# Minibinder variants against a bacterial DUF190 domain-containing protein

Target sequence: MTRFIGEKILMRIFIGEGDRWGSSPLHEALLELLRREGCAGATVLRGVAGFGASSVCHTARLLDLSADLPMVVEVVDDQERLDALMPKIDDMMTGGMITLEKATVIRYTPAGKGAAATP

Starting binder sequence: SRRDELIGVGLKVRERINKKFGREFDFTIAVTENGASLIAVDYPYVAAAIIPNGDMVTVTVHYKDEKDGELKAVTRTRRIEDVIN

Computed backbone of the complex, before any changes:
Amino acid sequence: MTRFIGEKILMRIFIGEGDRWGSSPLHEALLELLRREGCAGATVLRGVAGFGASSVCHTARLLDLSADLPMVVEVVDDQERLDALMPKIDDMMTGGMITLEKATVIRYTPAGKGAAATP
Amino acid sequence: SRRDELIGVGLKVRERINKKFGREFDFTIAVTENGASLIAVDYPYVAAAIIPNGDMVTVTVHYKDEKDGELKAVTRTRRIEDVIN
């Protein structure tokens, strides 16, 4: 399968860089949870200026970096898997926001590589 | 269509990231009504966000800088036609 096209859910978990879960940064703990639960991929994004009105970066404030900038954990998976994970994610949240939206997922892999591994 | 444009931008962004890092990341392109995201299956600290506005697209590439271990982002706004062509 060199091309997958399907409908999934894009979940974004907005948290503070200083948020923690036990001894770990919250974003690292969320990535580990998502990886352990077999999600099809999860990444971490650092919010920066130029994205949304509340994500403001002023040149004069670069020296006072990142404490206020949101971290975003982004994951794509089936609704059912995300629903099953939501109680654990909610328990880990100390604030922030979770957004969910429908996504068309396209995955291109070199011919023969992904197709041989996935029926 | 807008979806086809976003896929095209996503493919070019994937090529650029792979070239920059000297590695072929296993990206999934997720397209929504608001834009697209590149999500690497095999590495959690590289990603891209693709936000269209008219004939322009703003692309933010997120990565972990190996020099200091910090998460970084680089944002560029370009005409969609310039990215695809």
């Amino acid at each position: 399968m060199t091309r997958f096209i399907g409908e999934k859910i894009l979940m974004r978990i907005f948290i503070g860089e200083g948020d923690r879960w036990g001894s770990s940064p919250l974003h690292e703990a969320l990535l580990e949870l998502l990886r352990r639960e077999g999600c099809a991929g999860a990444t971490v994004l650092r919010g920066v200026a130029g994205f949304g009105a509340s994500s403001v970066c002023h040149t004069a404030r670069l020296l006072d970096l990142s404490a206020d900038l949101p971290m975003v954990v982004e994951v794509v998976d089936d609704q059912e898997r995300l629903d099953a994970l939501m109680p654990k994610i909610d328990d880990m949240m100390t604030g922030g926001m979770i957004t969910l939206e429908k996504a068309t997922v396209i995955r291109y892999t070199p011919a023969g590589k992904g197709a041989a591994a996935t029926p | 269509s807008r979806r086809d444009e976003l896929i095209g931008v996503g493919l070019k962004v994937r090529e650029r990231i792979n070239k920059k890092f000297g590695r072929e990341f296993d990206f999934t392109i997720a397209v929504t009504e608001n834009g697209a995201s590149l999500i690497a299956v095999d590495y959690p600290y590289v990603a891209a966000a693709i936000i269209p506005n008219g004939d322009m697209v703003t692309v933010t590439v997120h990565y972990k800088d190996e020099k200091d271990g910090e998460l970084k982002a680089v944002t560029r706004t370009r005409r969609i036609e310039d990215v695809i062509n």

All structures and binding effects described here were computed rather than measured.

## 1. Val31→Gln

The binder carrying Val31→Gln was predicted to bind more loosely than the starting design, which remained the current lead. Both residues, in the binder's first strand, formed a backbone hydrogen bond with target Thr104, so the contacts did not explain the drop. Valine's stronger preference for β-strands may have mattered.

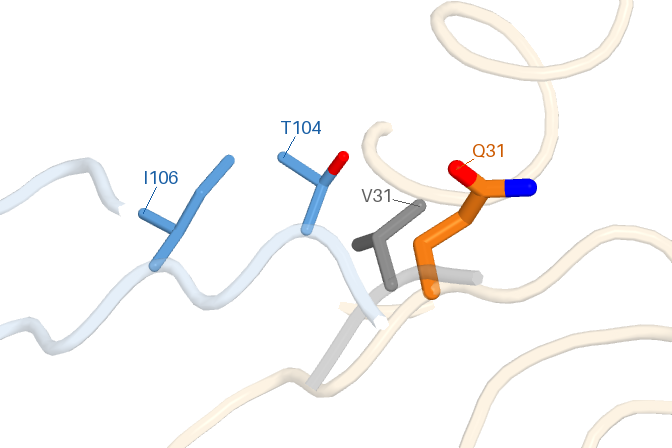
Val31→Gln near target Thr104 and Ile106, with the old side chain gray, the new one orange and target residues blue. Only one of the repeated predictions is pictured each time, with dashes for its possible hydrogen bonds; the text goes by what most predictions agree on, which may be fewer bonds.

## 2. Thr28→Leu

The predicted effect of Thr28→Leu on binding was an improvement, and this variant became the current lead. Threonine, in the first strand, had rested against target Val105; leucine also reached target Val76. A longer, nonpolar side chain probably suited these valines better, even though binder Ile39 lost target Val76 and binder Ala47 lost target Thr43 and Leu45.

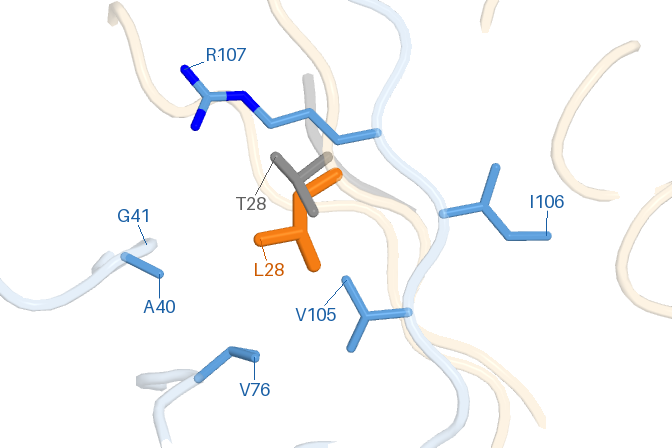
Thr28→Leu among target Ala40, Val76 and Val105.

## 3. Leu28→Pro

Leu28→Pro was expected to impair binding severely, and leucine stayed. Proline gave up target Val76 and Val105 and lay against target Arg107 instead. Besides abandoning that hydrophobic patch, its ring probably distorted the binder strand that paired with the target's backbone.

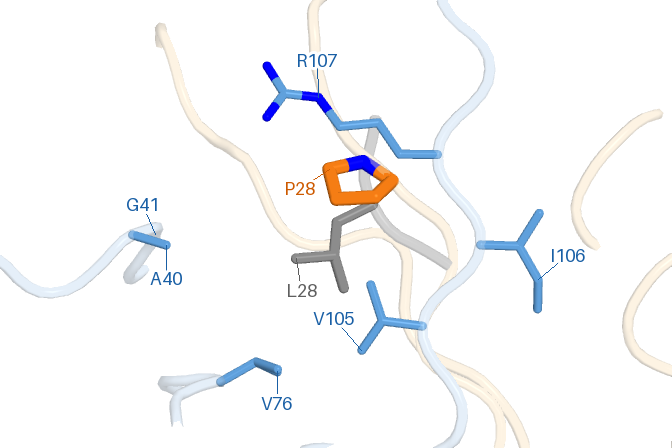
Leu28→Pro near target Val76, Val105 and Arg107.

## 4. Arg3→Lys

With Arg3→Lys, the binder was predicted to bind about as tightly as the current lead, which was retained. Arginine, in the binder's first helix, had only grazed target Thr104, whereas lysine hydrogen-bonded to it. Such a bond may gain little when it merely replaces bonds to water.

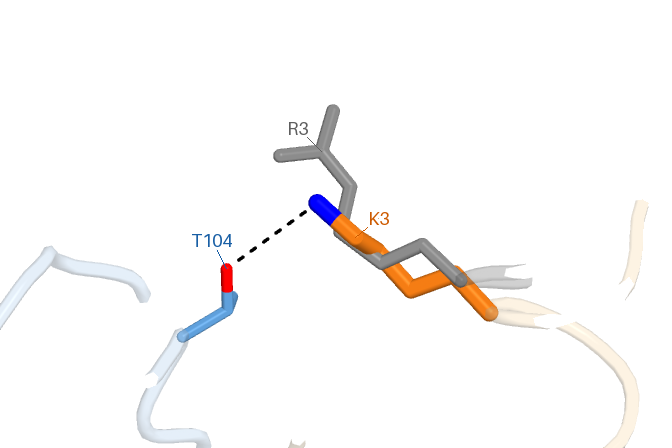
Binder Arg3→Lys beside target Thr104.

## 5. Ala30→Tyr

The computed effect of Ala30→Tyr was a large reduction in binding, so it was dropped. In the first strand, alanine had lightly touched target Val76 and Ala103 through Val105. Tyrosine pressed against target Leu10, Val76, Ala103 and Val105 and hydrogen-bonded to target Glu74.

However, binder Ser37 lost its hydrogen bonds to target Arg12 and Glu74, and binder Asn34 lost its bond to target Glu101. The ring was probably too large for the space, making its own contacts at its neighbors' expense.

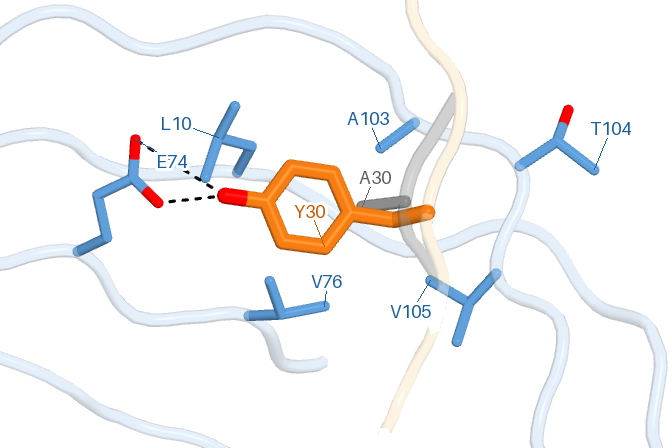
Ala30→Tyr among target Leu10, Glu74, Val76, Ala103 and Val105.

## 6. Arg23→Tyr

Arg23→Tyr made no appreciable difference to predicted binding and was not kept. Neither residue at this loop position held a lasting contact with the target, which may explain why trading a charge for an aromatic ring mattered so little.

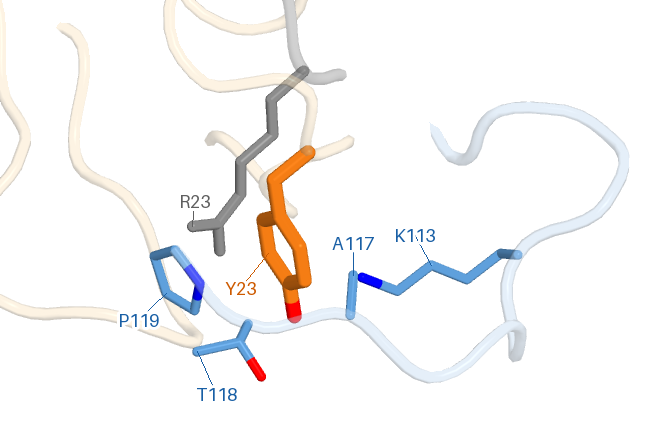
Arg23→Tyr with target Lys113, Ala117, Thr118 and Pro119.

## 7. Arg14→Lys + Ala30→Glu

Arg14→Lys + Ala30→Glu gave a binder predicted to be far looser than the current lead, and both mutations were discarded. Binder Arg14, in the first helix, had leaned on target Tyr108, while binder Ala30 faced a largely nonpolar patch. The variant could not be placed reliably on the target. Burying glutamate's charge was a plausible cause, but this pair alone could not establish that.

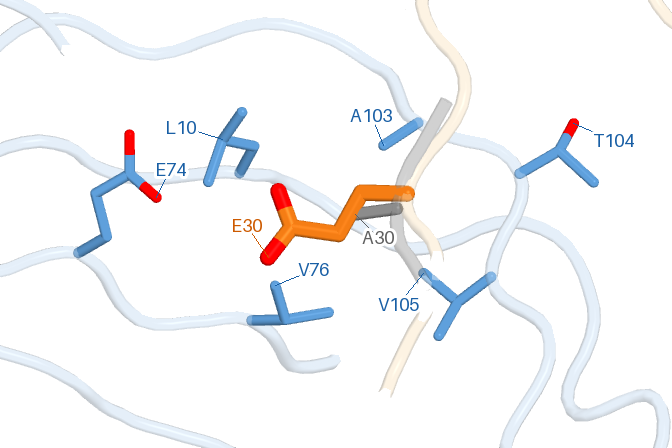
Ala30→Glu with target Leu10, Glu74, Val76 and Val105.

## 8. Asp26→Trp + Leu71→Tyr

Against the current lead, the modelled effect of Asp26→Trp + Leu71→Tyr was a steep reduction in binding, and neither was adopted. Binder Asp26, in a loop, had formed a salt bridge with target Arg107, and binder Leu71, in the fifth strand, had contacted target Arg46. No dependable binding geometry emerged for the variant. Removing the charge, adding bulky rings, or both could have been responsible.

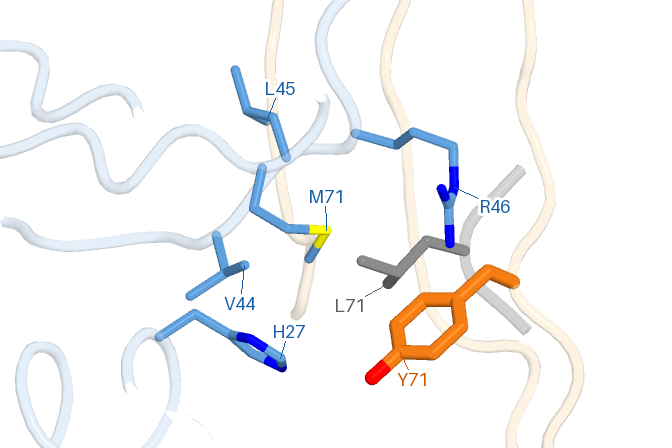
Leu71→Tyr, superimposed on the earlier design's pose, near target Val44, Leu45 and Arg46.

## 9. Ile29→Trp + Ile51→Val

Ile29→Trp + Ile51→Val was predicted to impair binding, so the current lead stood. Tryptophan kept the first strand's backbone hydrogen bond with target Ile106 and added packing against target Ile106 and Tyr108. Valine, in the third strand, lost isoleucine's faint contact with target Gly50 and Phe51. Binder Ser37 also lost its bond to target Arg12. Tryptophan's bulk may have shifted the interface, though neither mutation was tested alone.

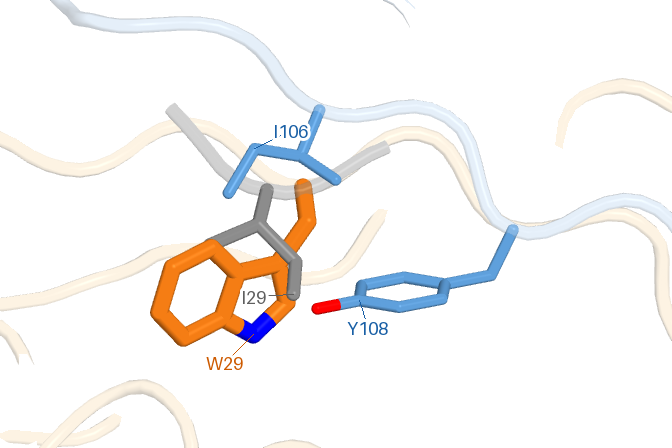
Ile29→Trp beside target Ile106 and Tyr108.

## 10. Val46→Ser

The Val46→Ser binder was computed to be about as tight as the current lead and was set aside. Both loop residues only skimmed target Thr43, suggesting that polarity mattered little here. Nearby contacts were reshuffled, with binder Ile39 exchanging target Glu74 for Ala42 and Val76.

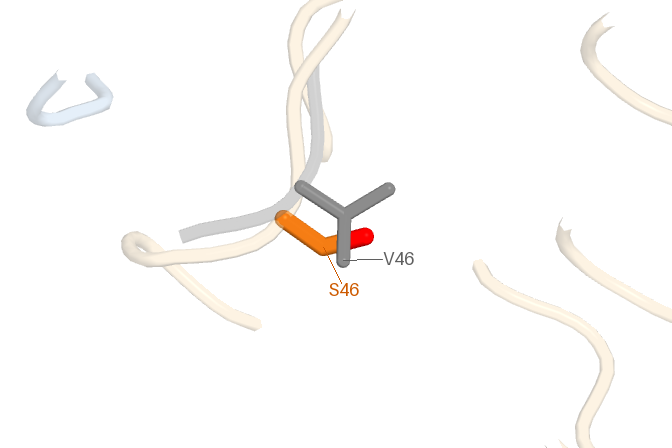
Val46→Ser, with no target residue close enough to draw.

## 11. Asn34→His

The predicted effect of Asn34→His on binding was neutral, and asparagine stayed. This loop residue's hydrogen bond to target Glu101 gave way to a glancing contact, while binder Ile39 picked up target Ala42. The bond appeared dispensable on its own.

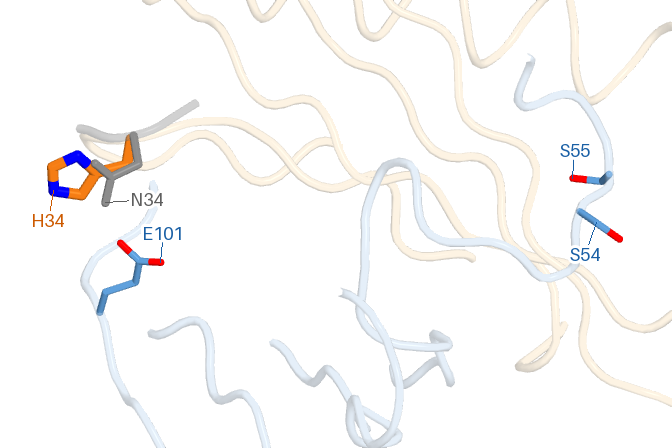
Asn34→His near target Ser54, Ser55 and Glu101.

## 12. Gly22→Asp

Gly22→Asp left modelled binding essentially unchanged and was not carried forward. Neither residue engaged the target consistently from this loop, so the added charge probably remained in solvent.

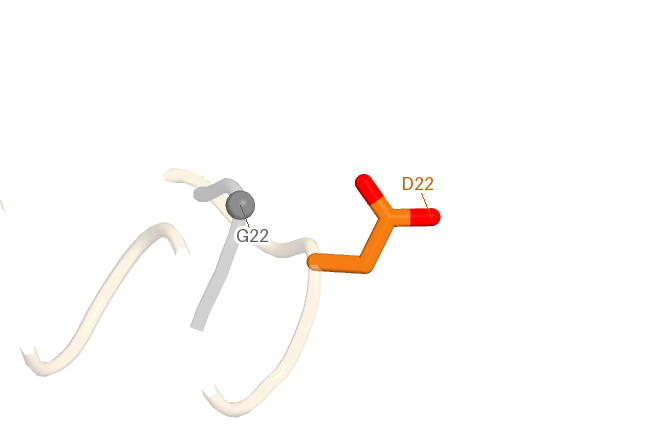
Gly22→Asp, with no target residue near enough to show.

## 13. Ile39→Tyr

With Ile39→Tyr, predicted binding was about as tight as in the current lead, which stayed in place. Isoleucine, in the second strand, had contacted target Gly41, Thr43 and Glu74. Tyrosine covered target Gly41, Ala42, Thr43 and Val76 and hydrogen-bonded to the backbone of Gly41 and Val76. The site seemed to have room for a ring, but the added contacts brought no evident benefit.

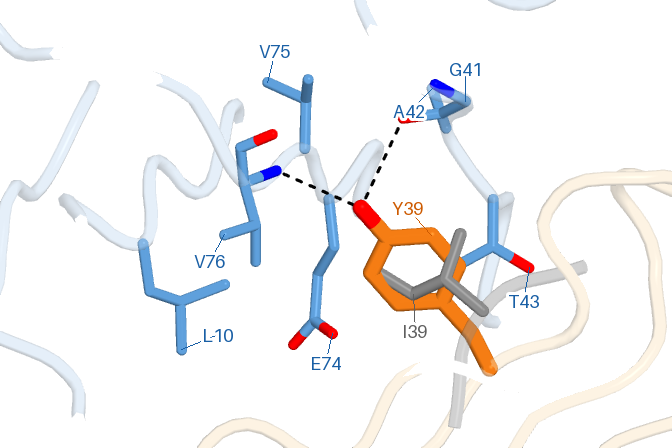
Ile39→Tyr among target Gly41, Ala42, Thr43, Glu74 and Val76.

## 14. Ile29→Val

The computed effect of Ile29→Val on binding was neutral, and it was not retained. Valine preserved the backbone hydrogen bond with target Ile106 and met target Tyr108, while binder Asp26 gained a hydrogen bond to target Thr109. Being β-branched and nonpolar, valine probably served the strand much as isoleucine had.

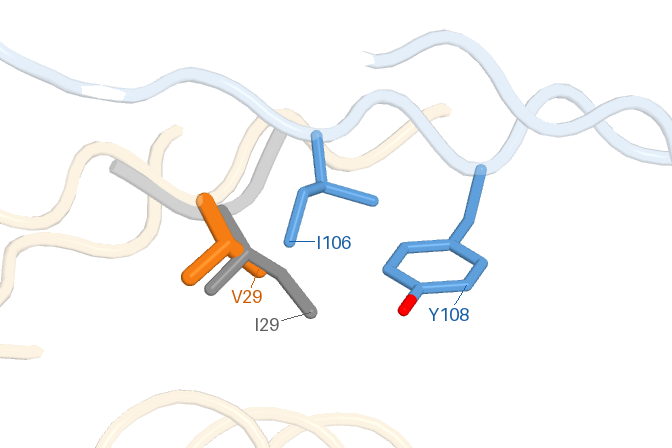
Ile29→Val beside target Ile106 and Tyr108.

## 15. Arg14→Lys

Arg14→Lys alone made little difference to expected binding, and arginine was kept. Lysine preserved the charge but only brushed target Tyr108, where arginine had nestled against it. This tolerance pointed to Ala30→Glu as the likely source of the large loss in variant 7.

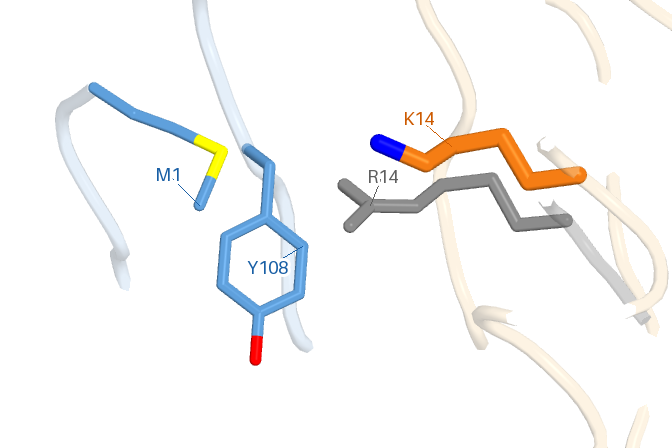
Arg14→Lys near target Met1 and Tyr108.

## 16. Leu11→Glu + Val46→Leu

Leu11→Glu + Val46→Leu produced a binder predicted to be tighter than the current lead, which it replaced. In the first helix, binder Leu11 had rested on target Tyr108. Glutamate kept that contact, hydrogen-bonded to the tyrosine and formed a salt bridge with target Arg3. Binder Leu46, like valine, scarcely reached target Thr43.

The new polar contacts were the likelier explanation, although no variant isolated either mutation. The gain came despite binder Arg23 approaching the similarly charged target Lys113.

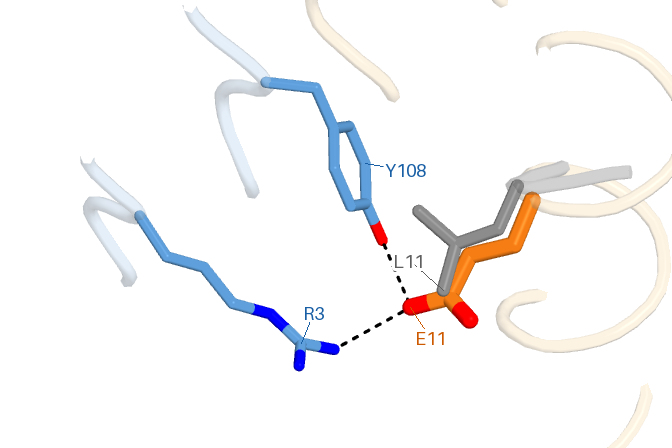
Leu11→Glu beside target Arg3 and Tyr108.

## 17. Ile29→Leu

The modelled effect of Ile29→Leu on binding was an improvement, making this variant the current lead. Both residues paired with the backbone of target Ile106 and lay against target Tyr108. The differences appeared next door: binder Phe27 gained packing against target Tyr108, and binder Leu28 against target Ala40. Leucine's different branching may have let the strand settle more closely.

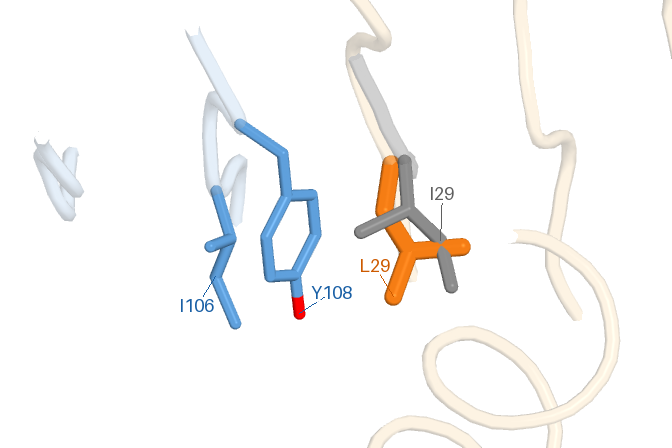
Ile29→Leu beside target Ile106 and Tyr108.

## 18. Phe27→Tyr + Ala73→Phe

Phe27→Tyr + Ala73→Phe made no clear difference to predicted binding, and neither was kept. Tyrosine reproduced phenylalanine's backbone hydrogen bond and packing with target Tyr108. In the fifth strand, binder Phe73 lay against target Arg46 and Val48, where alanine had only grazed Val48. Binder Glu11 lost its salt bridge with target Arg3, so gains and losses may have cancelled.

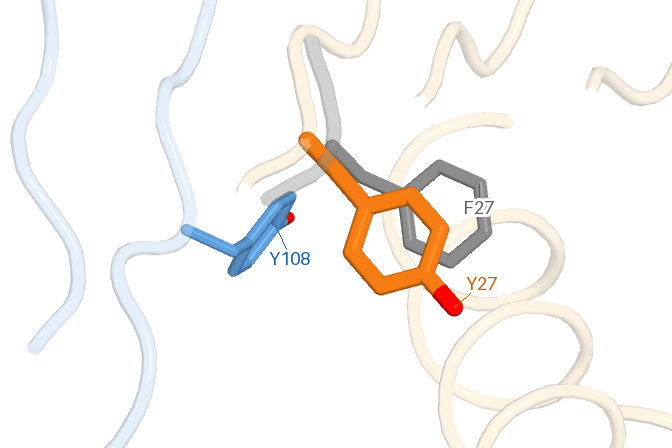
Phe27→Tyr beside target Tyr108.

## Final design

The best design was variant 17, carrying Leu11→Glu + Thr28→Leu + Ile29→Leu + Val46→Leu. It was predicted to bind far better than the starting design, with a confidently modelled interface.

Final sequence: SRRDELIGVGEKVRERINKKFGREFDFLLAVTENGASLIAVDYPYLAAAIIPNGDMVTVTVHYKDEKDGELKAVTRTRRIEDVIN

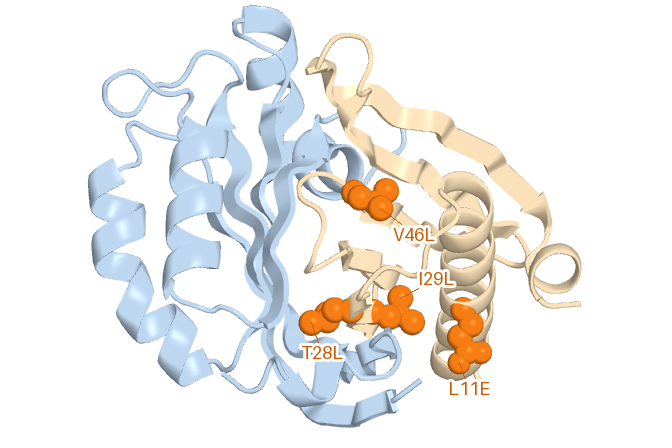
The final complex, with the target pale blue, the binder pale orange and side chains that differ from the start as orange spheres.

## What the predictions favored

The modelled interface centered on the binder's first strand, whose residues 27, 29 and 31 paired with the backbone of target Tyr108, Ile106 and Thr104. The predictions favored leucine at binder position 28, against target Ala40, Val76 and Val105. They also favored a medium-sized aliphatic residue at 29, preferably leucine, a small alanine at 30, and valine over glutamine at 31.

Around that strand, the favored design matched the target's polar groups: binder Glu11 with target Arg3 and Tyr108, binder Asp26 with target Arg107, and binder Ser37 with target Arg12 and Glu74.

The predictions argued against proline at binder position 28, bulk and probably negative charge at 30, and the combinations Asp26→Trp + Leu71→Tyr and Ile29→Trp + Ile51→Val. Binder positions 3, 14, 22, 23, 34, 39 and 46 tolerated the single mutations tried, and added contacts alone were no guarantee of tighter predicted binding.